# Fitting a nanobody to the DprA winged helix domain

A binder that covers both a helix and the strands beside it has to satisfy two kinds of chemistry. In this target, a bacterial DprA winged helix domain-containing protein, glycines and other small residues leave stretches of backbone accessible, while aromatic rings lie among charged and hydroxyl-bearing side chains. The problem was to bury the nonpolar surface without leaving polar groups cut off from both water and a partner.

Target sequence: MLREFKIQKSKVKSESQKFANLSKDEMRIVRVLENESLQFDEIVRKLKIDSAKLGTILSFMEVKGLLKNSGGSYSLSN

Starting nanobody: QVQLVESGGGLVQAGGSLRLSCAASGSPVSGAINGWYRQAPGKQRELVATILPDGGPLYADSVKGRFTISRDNAKNTVYLQMNSLKPEDTAVYYCRHFPERSGRYRDYWGQGTQVTVSS

The two are predicted to dock like this:
């Protein structure tokens, strides 16, 4: 068995477990942010989600270390 | 015009305490999402604590048990009580005010207050 193959499997498993316990709405947010930073209003428009609900969900995700908010712009944490 | 003025920062020895204040004008803190973020030199700004519209607080793991966020609606002010301070807590602390209203979604930020914890 090749070392490269084991490394690829481990990497894929780690990424899969990072997102394993996300709610449906949390996963939707991750997907719109995977390649860009967005303002709050942009996320509301893209997901057509209630703004009060979104504000709460984003706060929980920030506390979990999944997102960062830099001057009103949301992006995934590394 | 919405304004946020942070105060209460300073130099303190490890193990000490500070209380930060964020006085808001032009927008009520009641019913909003309010929070404290910090940025250390060379690092990205990170969430420290937030208080939800219903008053429920959330904390980053690094500050749980040491920091307490609270809100005084009569004074329109948000507080961060910081106890058992560590050198790793050294940063500029920014307050965030995010009023939740249908049709208006504006994030407001203070100018920051420096907290320096010496070892």
């Amino acid at each position: 068995m090749l070392r490269e193959f084991k490394i690829q499997k481990s990497k894929v498993k780690s990424e899969s477990q990072k997102f394993a316990n996300l709610s449906k709405d949390e996963m939707r947010i991750v997907r719109v942010l995977e390649n860009e930073s967005l303002q709050f209003d942009e996320i509301v428009r893209k997901l057509k989600i209630d703004s009060a609900k979104l504000g709460t969900i984003l706060s929980f995700m920030e506390v979990k270390g999944l997102l960062k908010n830099s001057g009103g712009s949301y992006s995934l944490s590394n | 015009q919405v304004q946020l003025v942070e105060s209460g920062g300073g130099l303190v020895q490890a193990g000490g305490s500070l209380r930060l204040s964020c006085a808001a004008s032009g927008s009520p803190v009641s019913g909003a999402i309010n929070g404290w973020y910090r940025q250390a030199p060379g690092k990205q700004r990170e969430l420290v604590a937030t208080i939800l519209p219903d008053g429920g607080p959330l904390y980053a793991d690094s500050v749980k048990g040491r920091f307490t966020i609270s809100r005084d609606n009569a004074k329109n002010t948000v507080y961060l009580q910081m106890n058992s301070l560590k050198p790793e807590d050294t940063a500029v602390y920014y307050c965030r005010h995010f009023p939740e209203r249908s049709g208006r979604y504006r994030d407001y930020w203070g100018q920051g207050t420096q907290v320096t914890v010496s070892s």

All structures and binding effects described here were computed, and experiments would be needed to confirm them. Numbering is sequential along each chain, with no antibody scheme, and residues belong to the nanobody unless marked as the target's.

In the starting model, I33 of CDR1 lay against target G55. In CDR2, L52 met target F60, and L58 covered target S59, F60 and V63. Framework residues Y37 and Q44 formed hydrogen bonds to target E62 and K68, respectively, while L47 rested on target E62 and V63. CDR3 contributed R96, F98, Y105 and D107. This design was the first lead, and each round tested mutations against the current lead.

## Round 1: L58S

Predicted affinity fell with the CDR2 mutation L58S. Leucine had covered target S59, F60 and V63, a largely nonpolar patch on a helix. Serine is shorter and polar, so it probably left that patch poorly covered, although the variant could not be placed reliably on the target. The starting design was kept.

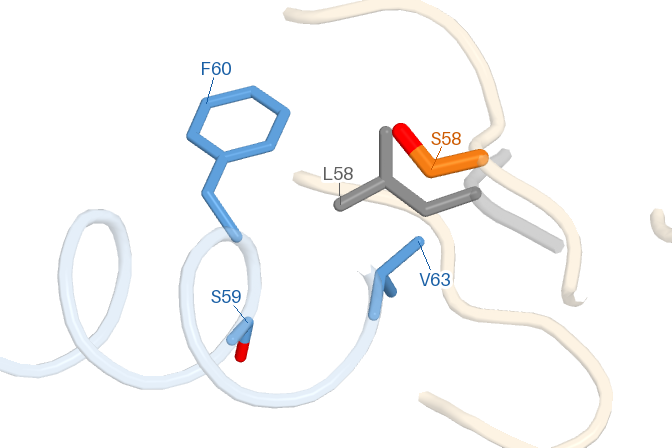
L58S, with the old side chain in gray, the new one in orange, and target S59, F60 and V63 in blue. Throughout, dashed lines are the polar contacts of just the one model drawn; the text follows the consensus of the predictions, so the two can differ.

## Round 2: F98I/D107L

The CDR3 pair F98I/D107L was expected to give a weaker binder and was dropped. F98 had rested against target F40, and D107 against target G72. The mutations removed an aromatic ring and a carboxylate at once, and with no dependable model of the new complex, the loss could not be assigned to either.

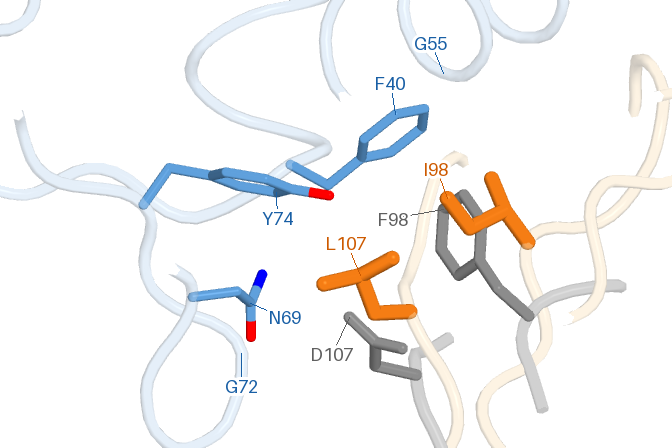
F98I/D107L with target F40, G55, N69, G72 and Y74.

## Round 3: L58D

L58D lowered predicted affinity, leaving the lead unchanged. Aspartate branches much as leucine does, but its charge is costly to bury beside nonpolar groups such as target F60 and V63. The variant's binding geometry was uncertain, yet this result and that of serine both suggested a need for hydrocarbon here.

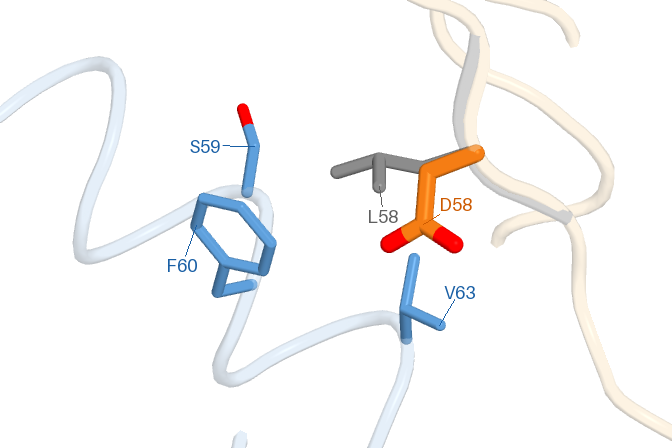
L58D, with the variant laid onto the earlier design's pose beside target S59, F60 and V63.

## Round 4: Y105S

With Y105S in CDR3, predicted affinity rose sharply, and the variant became the current lead. Tyrosine had contacted target F40 and S51 and hydrogen-bonded to the latter. Serine gave up target S51, stayed against target F40, and made two hydrogen bonds to target D41, one involving backbone. The smaller residue may have let this version of the loop approach the carboxylate, a good hydrogen-bond acceptor.

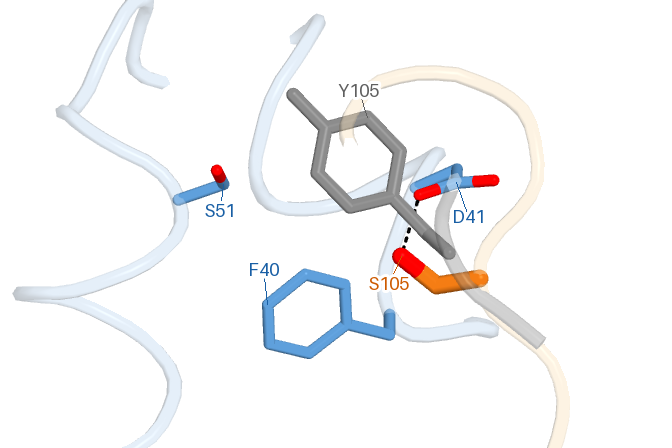
Y105S among target F40, D41 and S51.

## Round 5: D107I

D107I was expected to make a much weaker binder and was not retained. In the current lead, D107 formed a hydrogen bond with target N69 as well as touching target G72. An isoleucine side chain cannot accept a bond from an asparagine amide. That was a plausible cause, though no trustworthy pose emerged to confirm it.

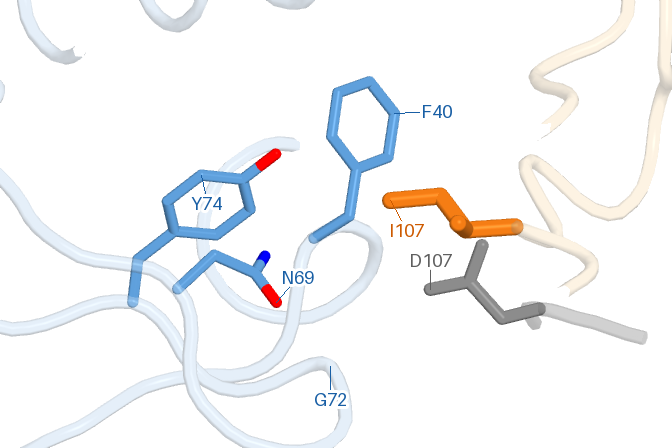
D107I near target F40, N69, G72 and Y74.

## Round 6: E100R/S102G

Together, the CDR3 mutations E100R/S102G reduced predicted affinity, so neither was carried forward. E100 had only grazed target S51 and A52, and S102 had brushed target S51. Neither replacement held a lasting contact. Charge reversal or the added flexibility of glycine might have mattered, but such faint contacts explained little.

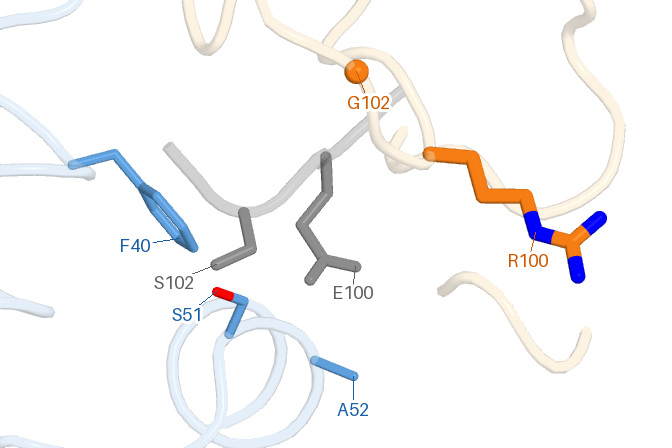
E100R/S102G with target F40, S51 and A52.

## Round 7: D107F

Predicted affinity fell steeply with D107F, and the lead stood. Phenylalanine put a bulky ring where aspartate had bonded to target N69 and lain against target G72, and the complex could no longer be modelled with confidence. Both an aliphatic and an aromatic replacement had now failed alone, suggesting that this position favored a small polar group.

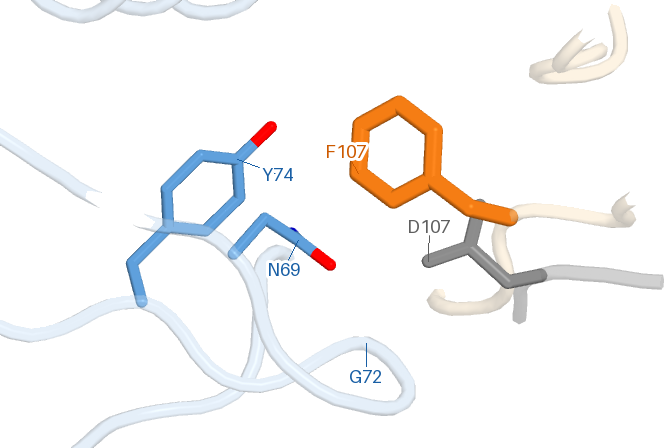
D107F beside target N69, G72 and Y74.

## Round 8: E100R

On its own, E100R was expected to yield a weaker binder and was set aside. Arginine lost glutamate's light touch on target S51 and A52. Elsewhere, D107 gained a hydrogen bond to the backbone of target G72, but Q44 lost its bond to target K68. S105 also lost its contact with target F40 and its backbone bond to target D41. The cost therefore seemed indirect, arising from shifts around the interface.

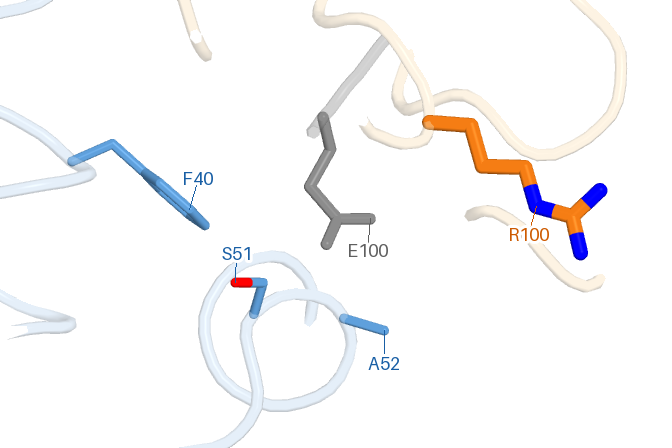
E100R with target F40, S51 and A52.

## Round 9: F98S

F98S caused a large fall in predicted affinity and was rejected. It removed the ring that had lain against target F40, and the variant had no reliable bound arrangement. Two phenylalanines can bury considerable nonpolar surface between them, which a small hydroxyl side chain presumably could not replace.

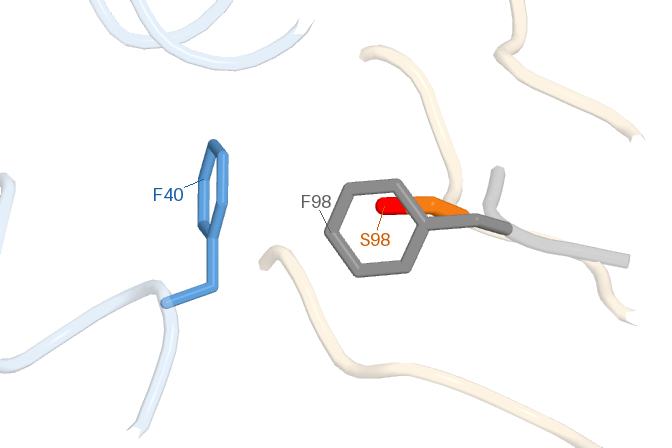
F98S next to target F40.

## Round 10: Y59F/E100R

The Y59F/E100R variant was expected to be a much weaker binder and was discarded. CDR2 residue 59 skimmed target V63 with or without its hydroxyl, and R100 again found no stable partner. W109 gained contact with target G71, while S105 lost a hydrogen bond to target D41. The fall exceeded that of E100R alone, implicating Y59F in this combination, though its own contacts did not show why.

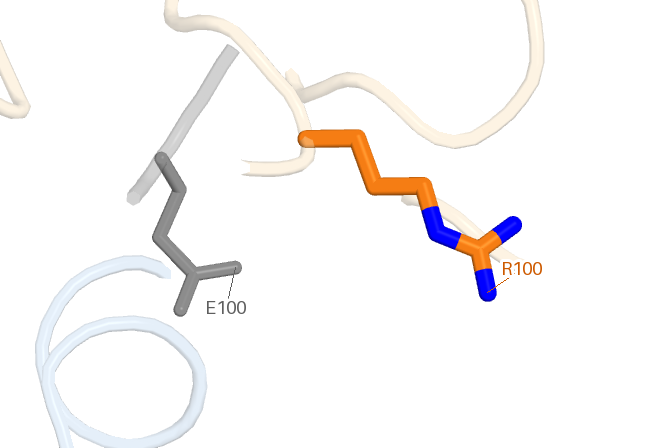
E100R, with the old binder laid onto the new pose and no target residue close enough to be drawn.

## Round 11: R96M

Predicted affinity fell far below the current lead's with R96M, which went no further. R96, at the base of CDR3, had hydrogen-bonded to target Y74. Methionine keeps a long, flexible chain but lacks arginine's charge and hydrogen-bond donors. The polar tip thus appeared important, although the variant's placement was too uncertain to show what happened without it.

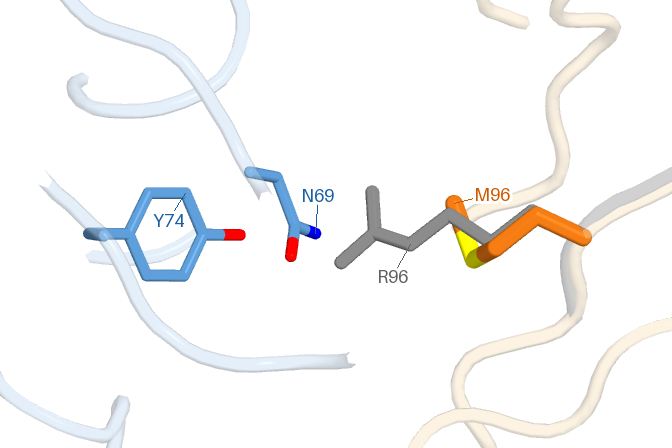
R96M, with the variant laid onto the earlier design's pose near target N69 and Y74.

## Round 12: I33F/S102R

I33F/S102R raised predicted affinity and became the current lead. Where isoleucine had touched only target G55, F33 covered target T56 as well. Glycine leaves the helix surface open, which may suit a broad, flat ring. R102, like the serine before it, merely brushed target S51, and L52 lost its contact with target F60. The visible gain was at position 33, but neither mutation was tested alone, so the credit belonged to the pair.

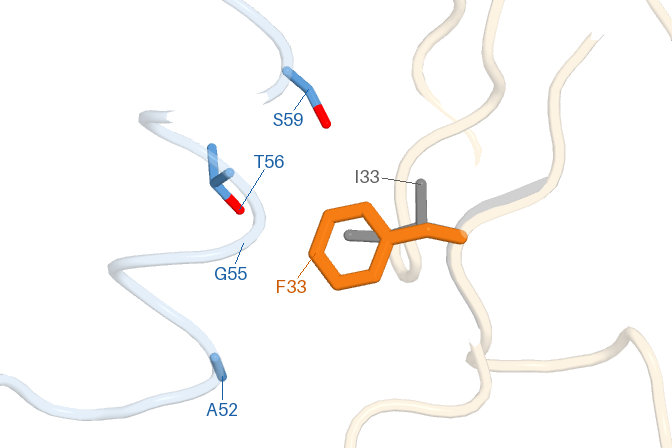
I33F against target A52, G55, T56 and S59.

## Round 13: E100K

E100K left predicted affinity essentially unchanged, and glutamate was kept. In the current lead, E100 lay against target F40, S51 and A52, with hydrogen bonds to target S51 and the backbone of target A52. Lysine maintained none of these. The contacts did not explain the tie, though exposed hydrogen bonds often contribute little because water can substitute for them.

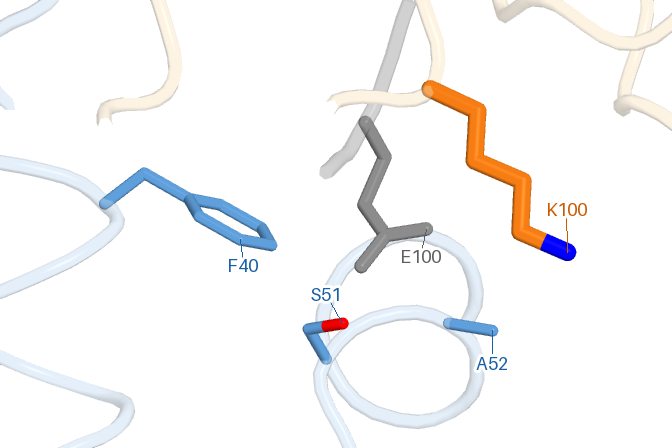
E100K near target F40, S51 and A52.

## Round 14: R104T

The CDR3 mutant R104T was expected to bind about as well as the current lead and was not adopted. Arginine had made only marginal contact with target D41, whereas threonine engaged it through a backbone hydrogen bond. The new bond may have been offset by the loss of a positive charge near the carboxylate.

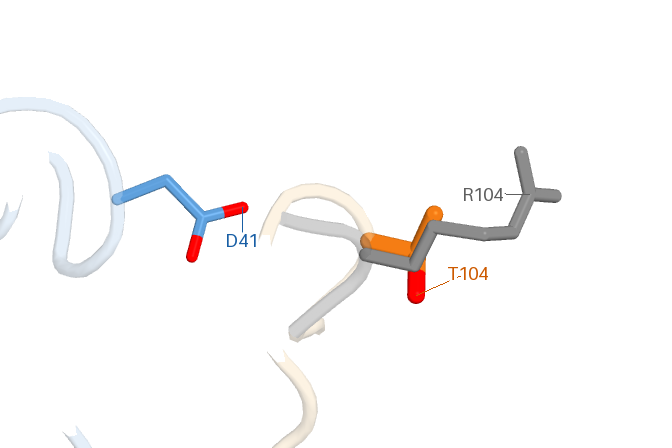
R104T beside target D41.

## Round 15: S105Y

Predicted affinity rose with S105Y, and this reversal of round 4 gave the new lead. Tyrosine surrendered serine's hydrogen bonds to target D41 but spread across target F40, S51 and A52, while E100 withdrew from target F40 and S51. In the framework, Y37 gained a hydrogen bond to target N69, R45 met target S70, and E46 met target K68.

The two comparisons at position 105 differed only by I33F/S102R. That pair may have altered the nanobody's seating enough for the ring and the framework to engage together.

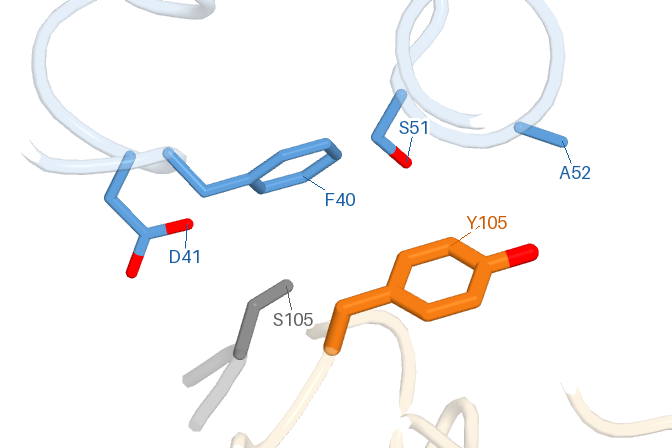
S105Y among target F40, D41, S51 and A52.

## Round 16: V29I/E100F

V29I/E100F was expected to produce a weaker binder, and the lead was retained. Residue 29 in CDR1 had no persistent target contact in either form. Unlike E100, which by now had none either, F100 reached target S51 and A52. L52 gained contact with target T56, Y105 with target D41, and D107 bonded to target N69. However, the three framework contacts acquired in round 15 disappeared, perhaps outweighing these gains.

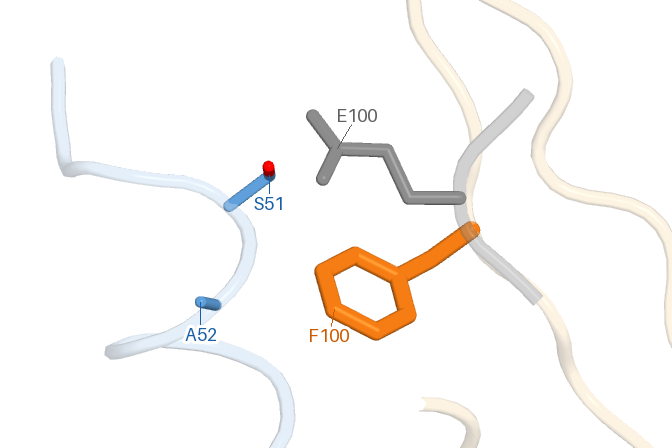
E100F from the double mutant, with target S51 and A52.

## Round 17: E100F

Tested alone, E100F lowered predicted affinity and was dropped. The ring settled on target A52, L52 and Y105 again reached target T56 and D41, and Q44 bonded to target K68. The same contacts of Y37, R45 and E46 were lost, so that loss did not require V29I. A local nonpolar contact had apparently come at the expense of the fit along the target's strands.

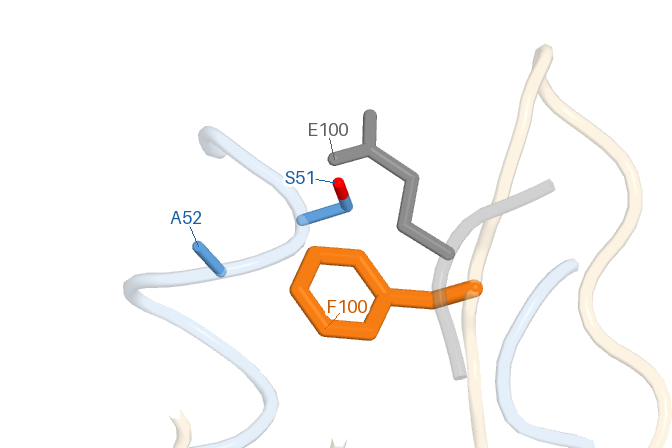
E100F beside target S51 and A52.

## Round 18: F33H/F98I

With F33H/F98I, predicted affinity fell sharply, and neither mutation was kept. H33 preserved phenylalanine's contacts with target G55 and T56, reached target A52, and added hydrogen bonds to target T56 and the backbone of target A52 and T56. I98 still touched target F40. L52 gained contact with target T56 and F60, and R96 with target Y74, but the three framework contacts from round 15 vanished again.

The added bonds may not have repaid the cost of removing water from histidine, or isoleucine may have matched target F40 less well than a ring. The double mutation could not separate these possibilities.

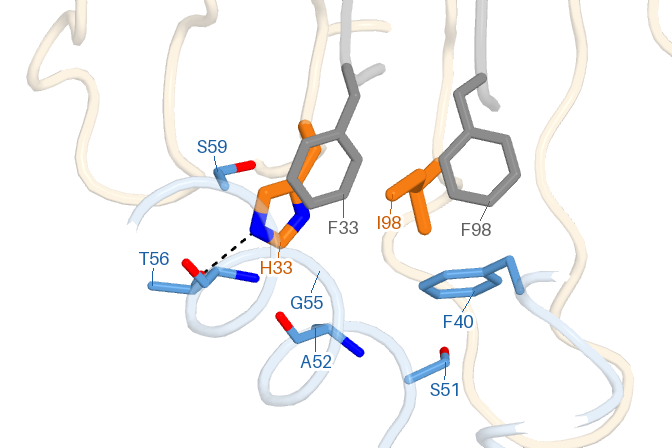
F33H/F98I with target F40, S51, A52, G55, T56 and S59.

## Round 19: L58F

L58F was expected to give a far weaker binder and was rejected. Phenylalanine kept leucine's contacts with target F60 and V63 but lost target S59. Y37 also parted from target N69, and R45 from target S70. Since serine and aspartate had failed too, the position seemed to require shape as well as hydrophobicity, with the larger ring perhaps shifting the framework off the strands.

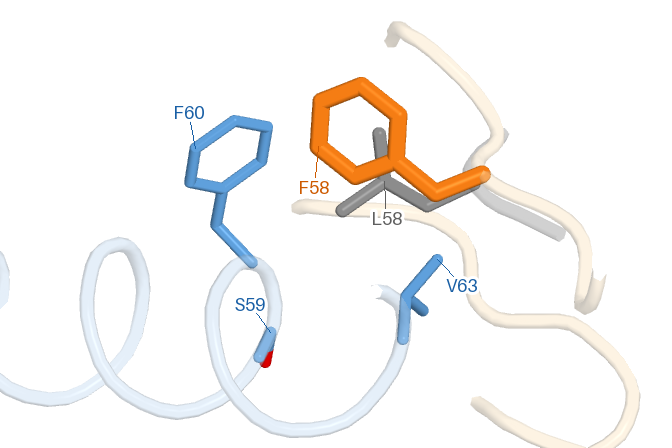
L58F against target S59, F60 and V63.

## The final design and the target's preferences

The best design overall was the lead from round 15: QVQLVESGGGLVQAGGSLRLSCAASGSPVSGAFNGWYRQAPGKQRELVATILPDGGPLYADSVKGRFTISRDNAKNTVYLQMNSLKPEDTAVYYCRHFPERRGRYRDYWGQGTQVTVSS

It was expected to be a much stronger binder than the starting nanobody. Because position 105 had returned to tyrosine, the two differed only by I33F/S102R.

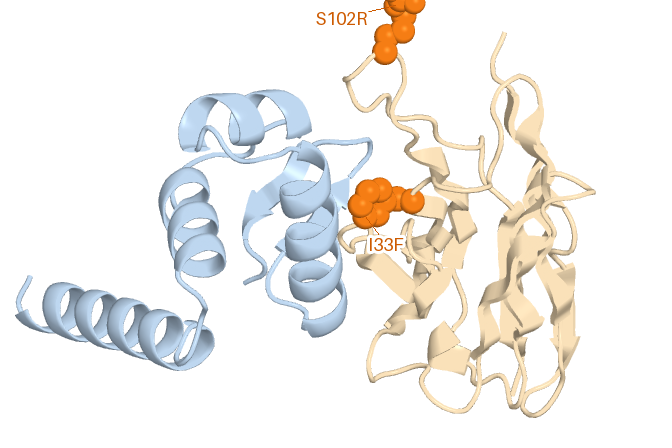
The whole final complex, with the target in pale blue, the nanobody in pale orange, and side chains that differ from the start as orange spheres.

Over the target's helices, the predictions favored well-fitted nonpolar side chains: leucine at 58 for target S59, F60 and V63, phenylalanine at 98 for target F40, and phenylalanine at 33, introduced together with R102, over target G55 and T56. Position 105 depended on context. Serine bonded to target D41 was preferred before I33F/S102R, and tyrosine across target F40, S51 and A52 afterward.

Toward the strands, the predictions favored polar groups: arginine at 96 to bond with target Y74, and aspartate at 107, although the latter was tested only in earlier leads and was not among the final contacts. In the final model, framework residues Y37, Q44, R45, E46, L47 and W109 covered target E62, V63 and K68 through G71. R104 formed a salt bridge with target D41, though threonine had been tolerated there earlier.

The predictions disfavored small polar residues or phenylalanine at 58, serine at 98, methionine at 96, and hydrophobic residues at 107. Nothing tried at 100 improved on glutamate. They also consistently disfavored mutations that loosened the framework's hold on the target's strands, even when new contacts formed elsewhere.